How does a protein grip a greasy patch bordered by negative charge? Covering hydrophobic side chains is favorable, but stripping water from nearby carboxylates is costly unless they find new partners. That is the problem a nanobody faces at this site on the ribosomal protein S18-alanine N-acetyltransferase of Kordiimonas. Every structure and binding outcome here is a prediction, with no measurement behind it.

The target sequence: MLTIMKMTDVPDDSVLDLLATIHAQAFAQQGDRAWRADEFLSLVEMPGAGVLLAVVQEEMAGFLLYRSAADEAELITIAVLPNQQGKRIALKLITDMRDRLGAMNVARVFLEVREDNERAIKLYKGIGFEITGKRPRYYQTQSGKLVDALCLCLILNNPSHAKEK

The starting nanobody: DVQLVESGGGLVQPGGSLRLSCAASESLDNINTLAWYRQGPGEQRELVAVIWLNGVTFYADSVKGRFTISRDNAKNMVYLLMSNLRPEDTAVYYCNRSRRSPWGQGTQVTVSS

The two are predicted to dock like this:
Amino acid sequence: MLTIMKMTDVPDDSVLDLLATIHAQAFAQQGDRAWRADEFLSLVEMPGAGVLLAVVQEEMAGFLLYRSAADEAELITIAVLPNQQGKRIALKLITDMRDRLGAMNVARVFLEVREDNERAIKLYKGIGFEITGKRPRYYQTQSGKLVDALCLCLILNNPSHAKEK
Amino acid sequence: DVQLVESGGGLVQPGGSLRLSCAASESLDNINTLAWYRQGPGEQRELVAVIWLNGVTFYADSVKGRFTISRDNAKNMVYLLMSNLRPEDTAVYYCNRSRRSPWGQGTQVTVSS
Repeated sequence: MLTIMKMTDVPDDSVLDLLATIHAQAFAQQGDRAWRADEFLSLVEMPGAGVLLAVVQEEMAGFLLYRSAADEAELITIAVLPNQQGKRIALKLITDMRDRLGAMNVARVFLEVREDNERAIKLYKGIGFEITGKRPRYYQTQSGKLVDALCLCLILNNPSHAKEK
Repeated sequence: DVQLVESGGGLVQPGGSLRLSCAASESLDNINTLAWYRQGPGEQRELVAVIWLNGVTFYADSVKGRFTISRDNAKNMVYLLMSNLRPEDTAVYYCNRSRRSPWGQGTQVTVSS
């Protein structure tokens, strides 16, 4: 059984080490820089930060880190352990974030993704994210190749609730 | 302030098993997460396993399926049951709740082929 749990306060350092470990494992095969536990500490201490943890059969499987401010939010990073991929964990994490942010009256969620990450782009578009911009040569791969970042946005308005007259 | 003392290390043959213990000086009921770390010769300290108060766990990929973390809050104990040990598991093992807390002396595990 897959469940999503939200961290409710600043975590113990062992949880920060865990986030760093999951991130490193999830991003190693693409050559992306692994974020350190002290970087996660800085992020989770920001006002409006939230961390969702994915649990499969009582074992940690992945996480999502977001930040909200006013009516906007940003999906900062999402990581799923390699041996847990293909089980719709990323979809469940993003859907849970979307529902929570909607309940907080967030109107828009933003993210950035490497333009060559076709799998992630397909997932985000399937959820309803649309491309709104591009940051040229934003990422550098281990081979030295520069890759653009796509900027995506998800609108959380429900037109059925926007009845004004 | 919680003090954590590791024990149960030793010399073991490859394929063998060992159970590490971590004794807490105070109740674990208010400690949400507890973890085992290890540091091999010339290596950085690395996370091995985490256990939450609600029983959720995490294992580093290198030990998953072979190691089991558990906690007994009534006895103020955390355990690491290690099975099918390999030479690369040779390390000093530490129990901690926060890396901002002082590290204990650890307990040495040596897997000798």

Numbering runs sequentially along each chain and follows no antibody scheme. At the start, the binder's CDR2 lays W52, V56 and F58 over a patch that includes target V15, L18, V55 and M60. The arginines of CDR3 face target D12, D13 and D17. Each design modifies the best one so far, the incumbent.

Problem: Does T57V, in CDR2, make the starting nanobody a weaker binder?

Solution: It is predicted to be stronger, in fact. Both residues make backbone hydrogen bonds to the backbone of target E58 and M60. Elsewhere, binder V56 gains contact with target E58, while binder T33 loses its backbone bond to target D12 and its contact with V15. Valine keeps threonine's branched shape without the hydroxyl, which may suit the edge of a hydrophobic patch. T57V is carried forward.

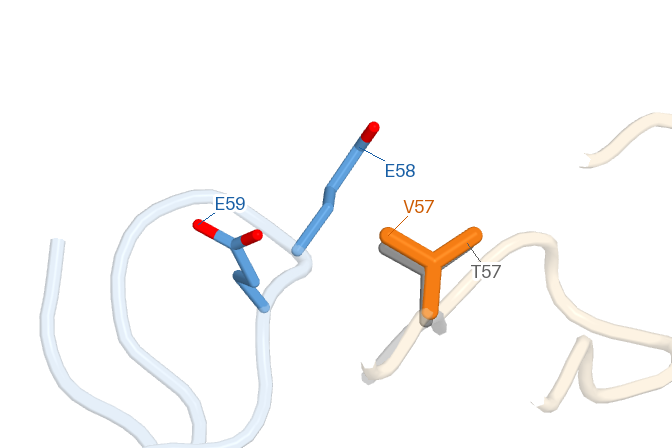
T57V beside target E58 and E59, with the old side chain gray, the new one orange and target residues blue. Throughout, dashed lines are the polar contacts of just the one model drawn; the discussion ignores those that don't recur across predictions.

Problem: Does V57A give better affinity than the incumbent has?

Solution: No, far poorer predicted affinity. The binder can no longer be placed reliably on the target. Alanine could in principle make the same backbone bonds, so the branching shared by valine and threonine may matter by holding this segment extended. V57 stays.

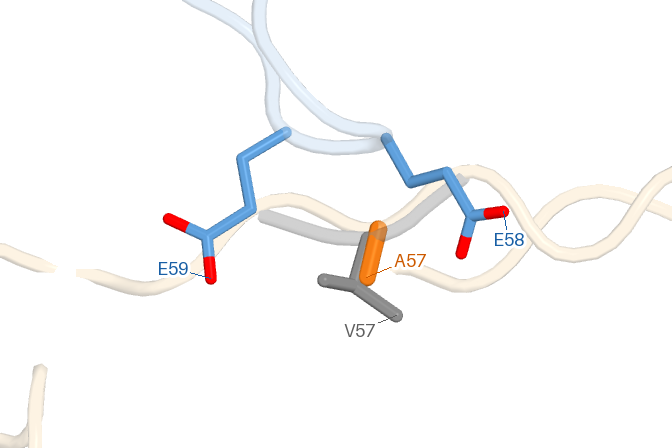
V57A with target E58 and E59.

Problem: Is F58K+Y59F, in CDR2, better, worse or a tie?

Solution: Far worse, by prediction, with no dependable bound arrangement. In the incumbent, F58 rests against target L18, T21, I22 and M60, whereas Y59 only grazes target E59. A charge in that largely nonpolar seat is the likelier cause, though the pair cannot prove it. Neither mutation is kept.

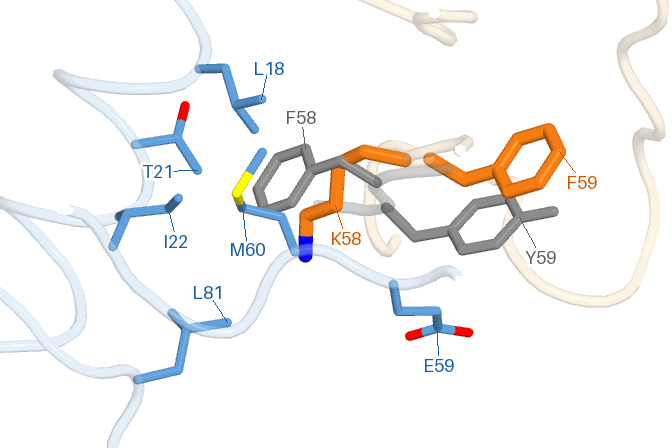
F58K+Y59F with target L18, T21, I22, E59, M60 and L81.

Problem: Might you tell me whether R99Y, in CDR3, weakens binding?

Solution: Yes, binding is modelled as weaker. The arginine has a salt bridge to target D17, plus a backbone hydrogen bond and packing with target D13. Tyrosine retains only the packing, and binder V56 loses contact with target E58. Removing a positive charge beside two aspartates plausibly contributes, and R99 remains.

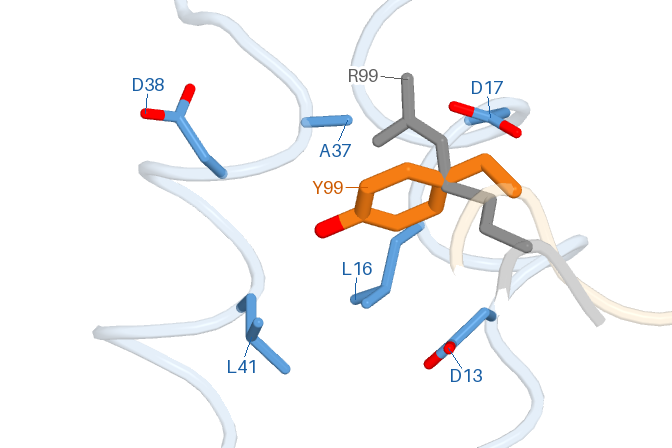
R99Y amid target residues including D13, D17 and L41.

Problem: Does the neighboring mutation R100T improve on the incumbent's affinity?

Solution: No, computed affinity is about equal. Arginine makes salt bridges to target D13 and E45 and a backbone hydrogen bond to D13, while threonine merely brushes D13. Binder V56 again loses target E58. Perhaps these charged groups are nearly as comfortable in water as paired. A tie leaves the incumbent in place.

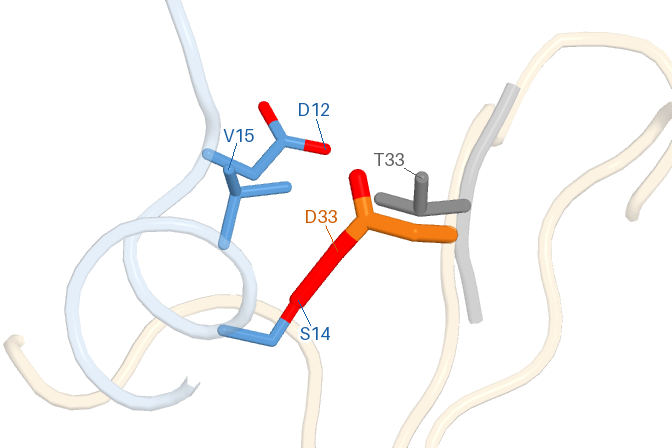
T33D with target D12, S14 and V15.

Problem: How would you tag T33D+S98D, in CDR1 and CDR3: better, worse or tie?

Solution: Worse, and the predicted drop is large. Binder T33 and S98 hydrogen-bond to target S14 and D13, respectively, and with both replaced no convincing complex emerges. New carboxylates near target D12 and D13 would probably be repelled, though we cannot divide the blame. This design, which in the order of testing comes just before R100T, is set aside.

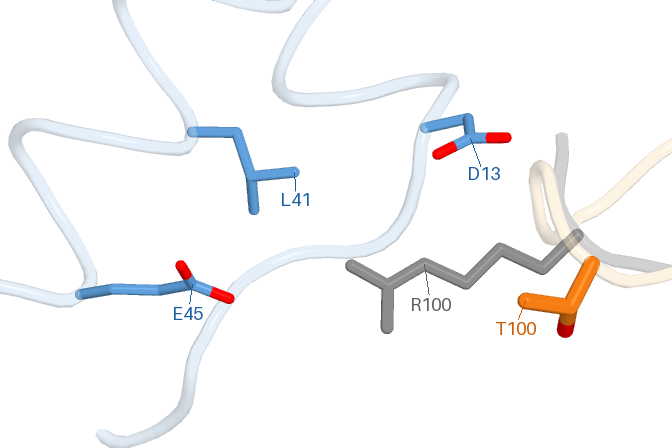
R100T with target D13, L41 and E45.

Problem: Would you say that W52F, in CDR2, makes a weaker binder?

Solution: On the contrary, it is expected to bind more strongly. Tryptophan lies against target M5, V15, L18 and M60. Phenylalanine keeps the last three and trades M5 for L53, while binder T33 regains contact with target V15. The smaller ring may settle more comfortably between the target's helix and strands. W52F joins T57V in the incumbent.

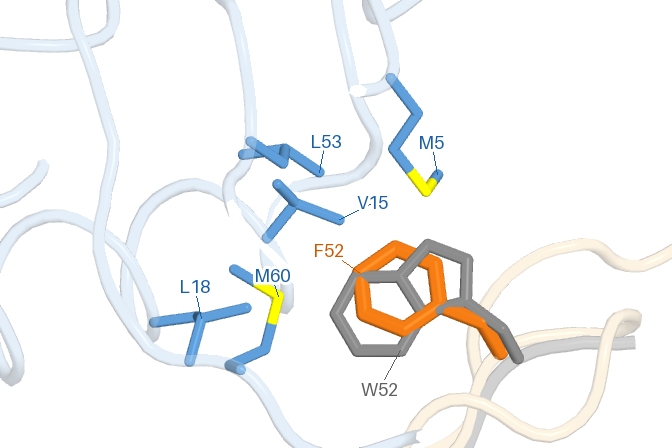
W52F with target M5, V15, L18, L53 and M60.

Problem: Does T33K, in CDR1, raise affinity above the incumbent's?

Solution: No, predicted affinity falls sharply. Threonine sits against target V15, whereas lysine lies against target S14 and gains no salt bridge. Binder F52 also loses target L53. Despite the acids nearby, this position seems to need a compact side chain more than a complementary charge. T33 stays.

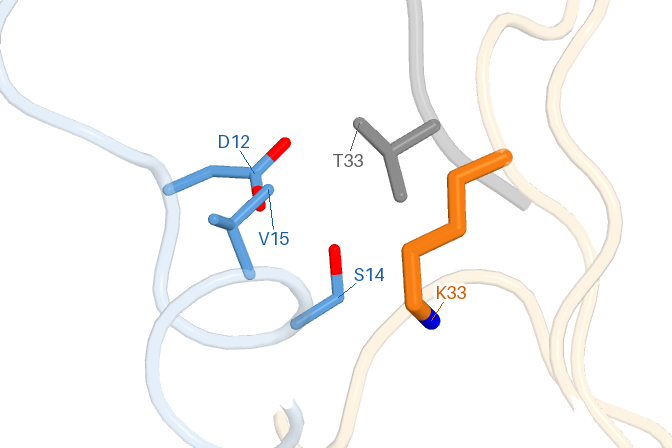
T33K with target D12, S14 and V15.

Problem: Better, worse or tie for S98K, in CDR3?

Solution: A predicted tie. Serine's hydrogen bond to target D13 gives way to lysine packing against target D12, without a salt bridge. One modest contact may simply replace another, and the mutation is not adopted.

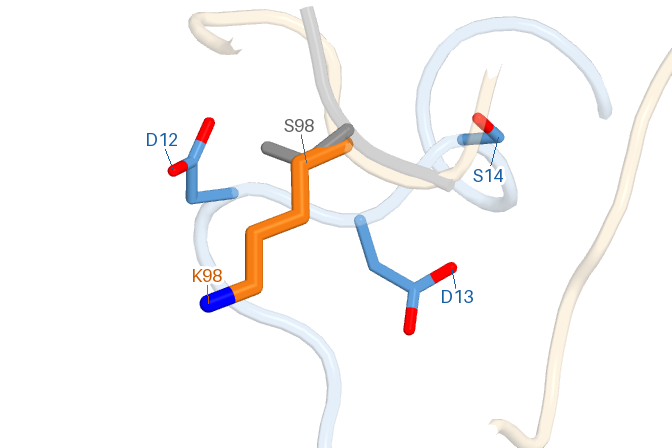
S98K with target D12, D13 and S14.

Problem: I wonder, does V56L+F58M, in CDR2, weaken the binder?

Solution: Yes, it is predicted to be much weaker, and it has no reliable placement. In the incumbent, V56 touches target V55 and F58 covers target L18, T21, I22 and M60. Both replacements are hydrophobic, so greasiness alone appears insufficient. The flat ring, valine's branching or both may be needed, and both original residues stay.

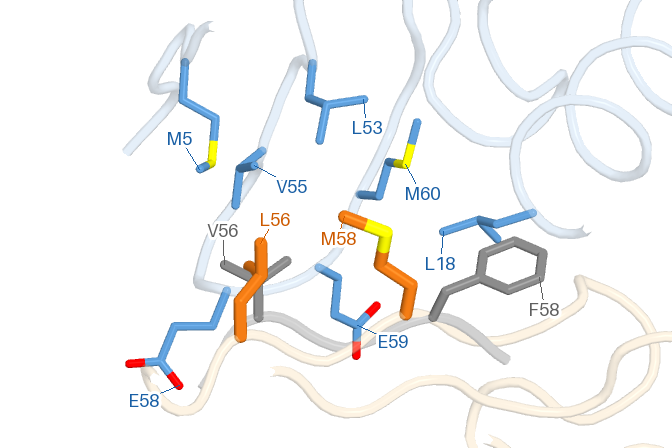
V56L+F58M amid target residues including L18, V55 and M60.

Problem: Does N54S, also in CDR2, bring better affinity?

Solution: No, about the same modelled affinity. Asparagine only skims target M5, and serine makes no lasting target contact. This position seems to contribute little with either residue, so the incumbent stands.

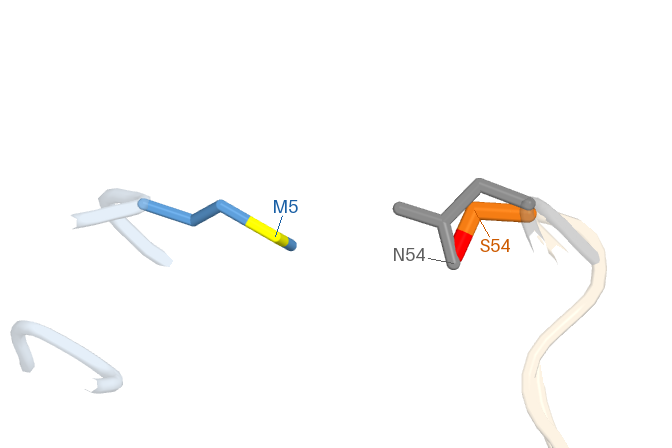
N54S with target M5.

Problem: Which label fits S98Y, in CDR3: better, worse or tie?

Solution: Worse, as computed. Tyrosine exchanges the hydrogen bond to target D13 for packing against target D12. Lysine makes the same exchange and ties, so the contacts do not explain the difference. A rigid, bulky ring may be harder to accommodate here. S98 is retained.

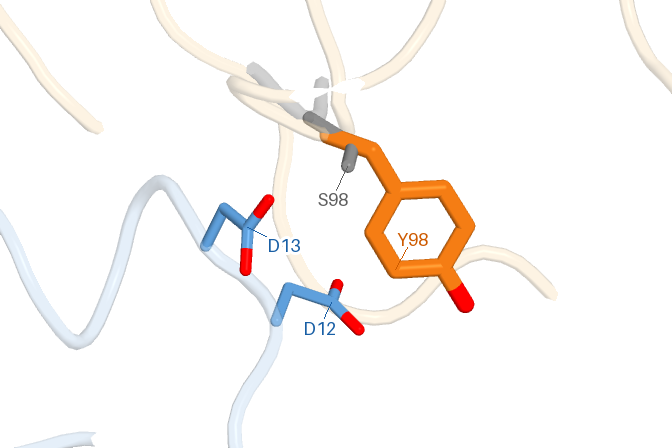
S98Y with target D12 and D13.

Problem: Can you tell me whether R97I, in CDR3, makes binding weaker?

Solution: Predicted binding is just equivalent. Arginine offers a salt bridge to target D12 and a backbone hydrogen bond to target S14, while isoleucine scarcely reaches D12. As at binder position 100, the ion pair may do little more than repay the cost of shedding water. The incumbent is unchanged.

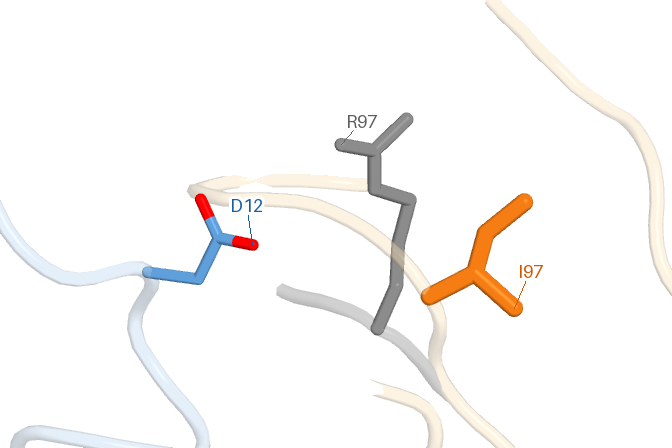
R97I with target D12.

Problem: Does F52M, in CDR2, beat the incumbent's affinity?

Solution: No, the expected affinities are about level. Of the ring's target partners, V15, L18, L53 and M60, methionine keeps only L53. Elsewhere, binder V50 meets target L18, and binder T33 and Y37 engage target S14, though binder R99 loses its backbone bond to target D13. The neighbors may compensate for the missing ring. F52 stays.

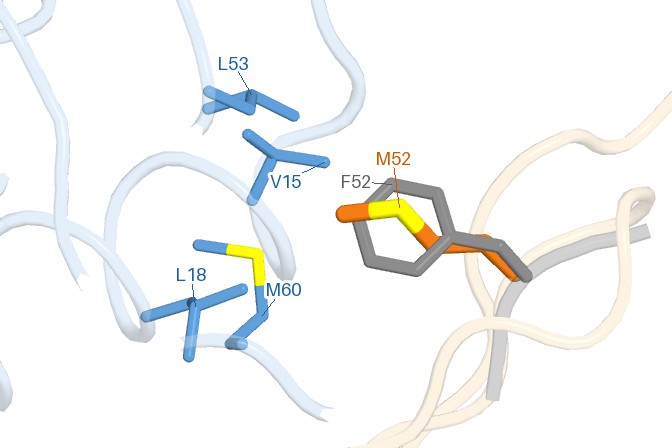
F52M with target V15, L18, L53 and M60.

Problem: Do you call V56I, in CDR2, better, worse or a tie?

Solution: The prediction is a tie. Isoleucine keeps valine's contact with target V55 and adds M5 and M60. However, binder F52 loses target L53, and binder R99 loses its backbone bond to target D13. The local gain seems to be offset elsewhere, and V56 remains.

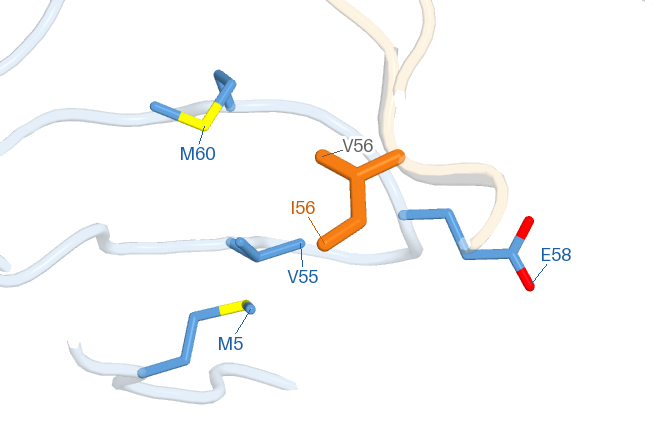
V56I with target M5, V55, E58 and M60.

Problem: Might T33V+S98G, in CDR1 and CDR3, make this a weaker binder?

Solution: A stronger one, according to the prediction. Valine rests on target V15 as threonine does, while glycine gives up the hydrogen bond to target D13 and only brushes D12, D13 and S14. Binder Y37 gains a hydrogen bond to target S14, and binder R99 stops packing against target D13. Valine may better match its nonpolar neighbor, and glycine may let the loop relax, but neither is tested alone. Both are carried forward.

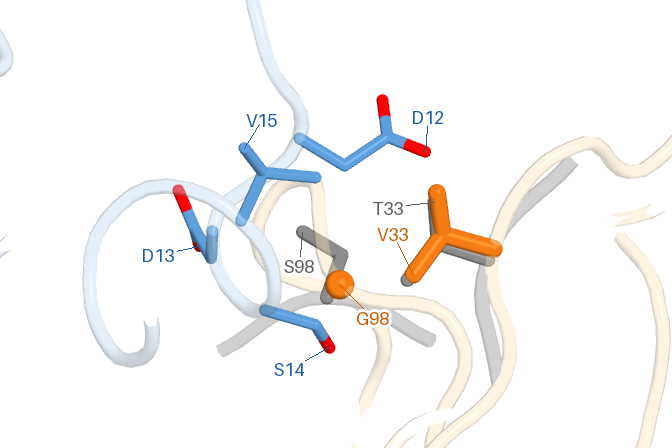
T33V+S98G with target D12, D13, S14 and V15.

Problem: Does A35Y, in CDR1, give better affinity than this incumbent has?

Solution: No, roughly equal predicted affinity. Alanine hardly touches target S14, whereas tyrosine hydrogen-bonds to the backbone of target S14 and L18 and packs against S14, D17 and L18. Binder R99 gains a salt bridge to target D17, and binder R100 packs against target D13. Yet binder V33 shifts from target V15 to S14, binder Y37 loses its bond to target S14, and binder L47 leaves target L18. The ring apparently displaces about as much as it supplies, and it is not kept.

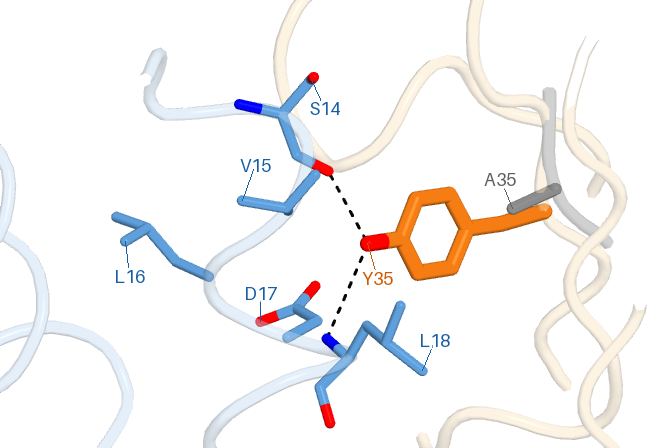
A35Y with target S14, V15, L16, D17 and L18.

The best design overall carries T33V+W52F+T57V+S98G. It is predicted to bind far better than the starting nanobody, and its interface is modelled with confidence.

Its sequence: DVQLVESGGGLVQPGGSLRLSCAASESLDNINVLAWYRQGPGEQRELVAVIFLNGVVFYADSVKGRFTISRDNAKNMVYLLMSNLRPEDTAVYYCNRGRRSPWGQGTQVTVSS

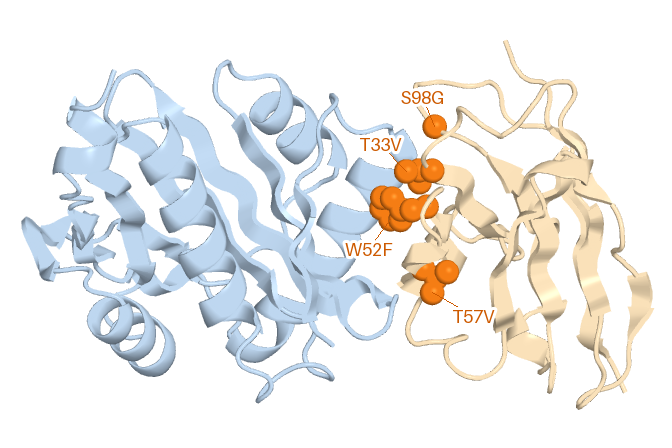
The whole final complex, with the target pale blue, the binder pale orange and side chains that differ from the start as orange spheres.

So what does this target want? The predictions favor a well-fitted hydrophobic core built on CDR2. Binder F58 covers target L18, T21, I22, M60 and L81, and binder V56 meets target V55 and M60, where isoleucine does about as well. Binder F52 lies against target M5, V15, L18 and L53; phenylalanine is preferred to tryptophan there, and methionine is comparable. At binder position 57, whose backbone pairs with target E58 and M60, valine does better than threonine and far better than alanine.

Around that core, the predictions favor a compact valine at binder position 33, against target V15, together with glycine at 98. The framework takes part too: Y37 hydrogen-bonds to target S14 and D17, L47 rests against target D17 and L18, and K64 pairs with target E59. Arginine is preferred to tyrosine at binder position 99, although in the final complex it only packs against target D12. The arginines at 97 and 100 can each be replaced with little predicted effect.

The predictions argue against lysine at binder position 33, tyrosine at 98, aspartates at both together, and the paired mutations that remove the ring at 58. They favor side chains that fit alongside their neighbors, since extra contacts bring no predicted gain where they displace others.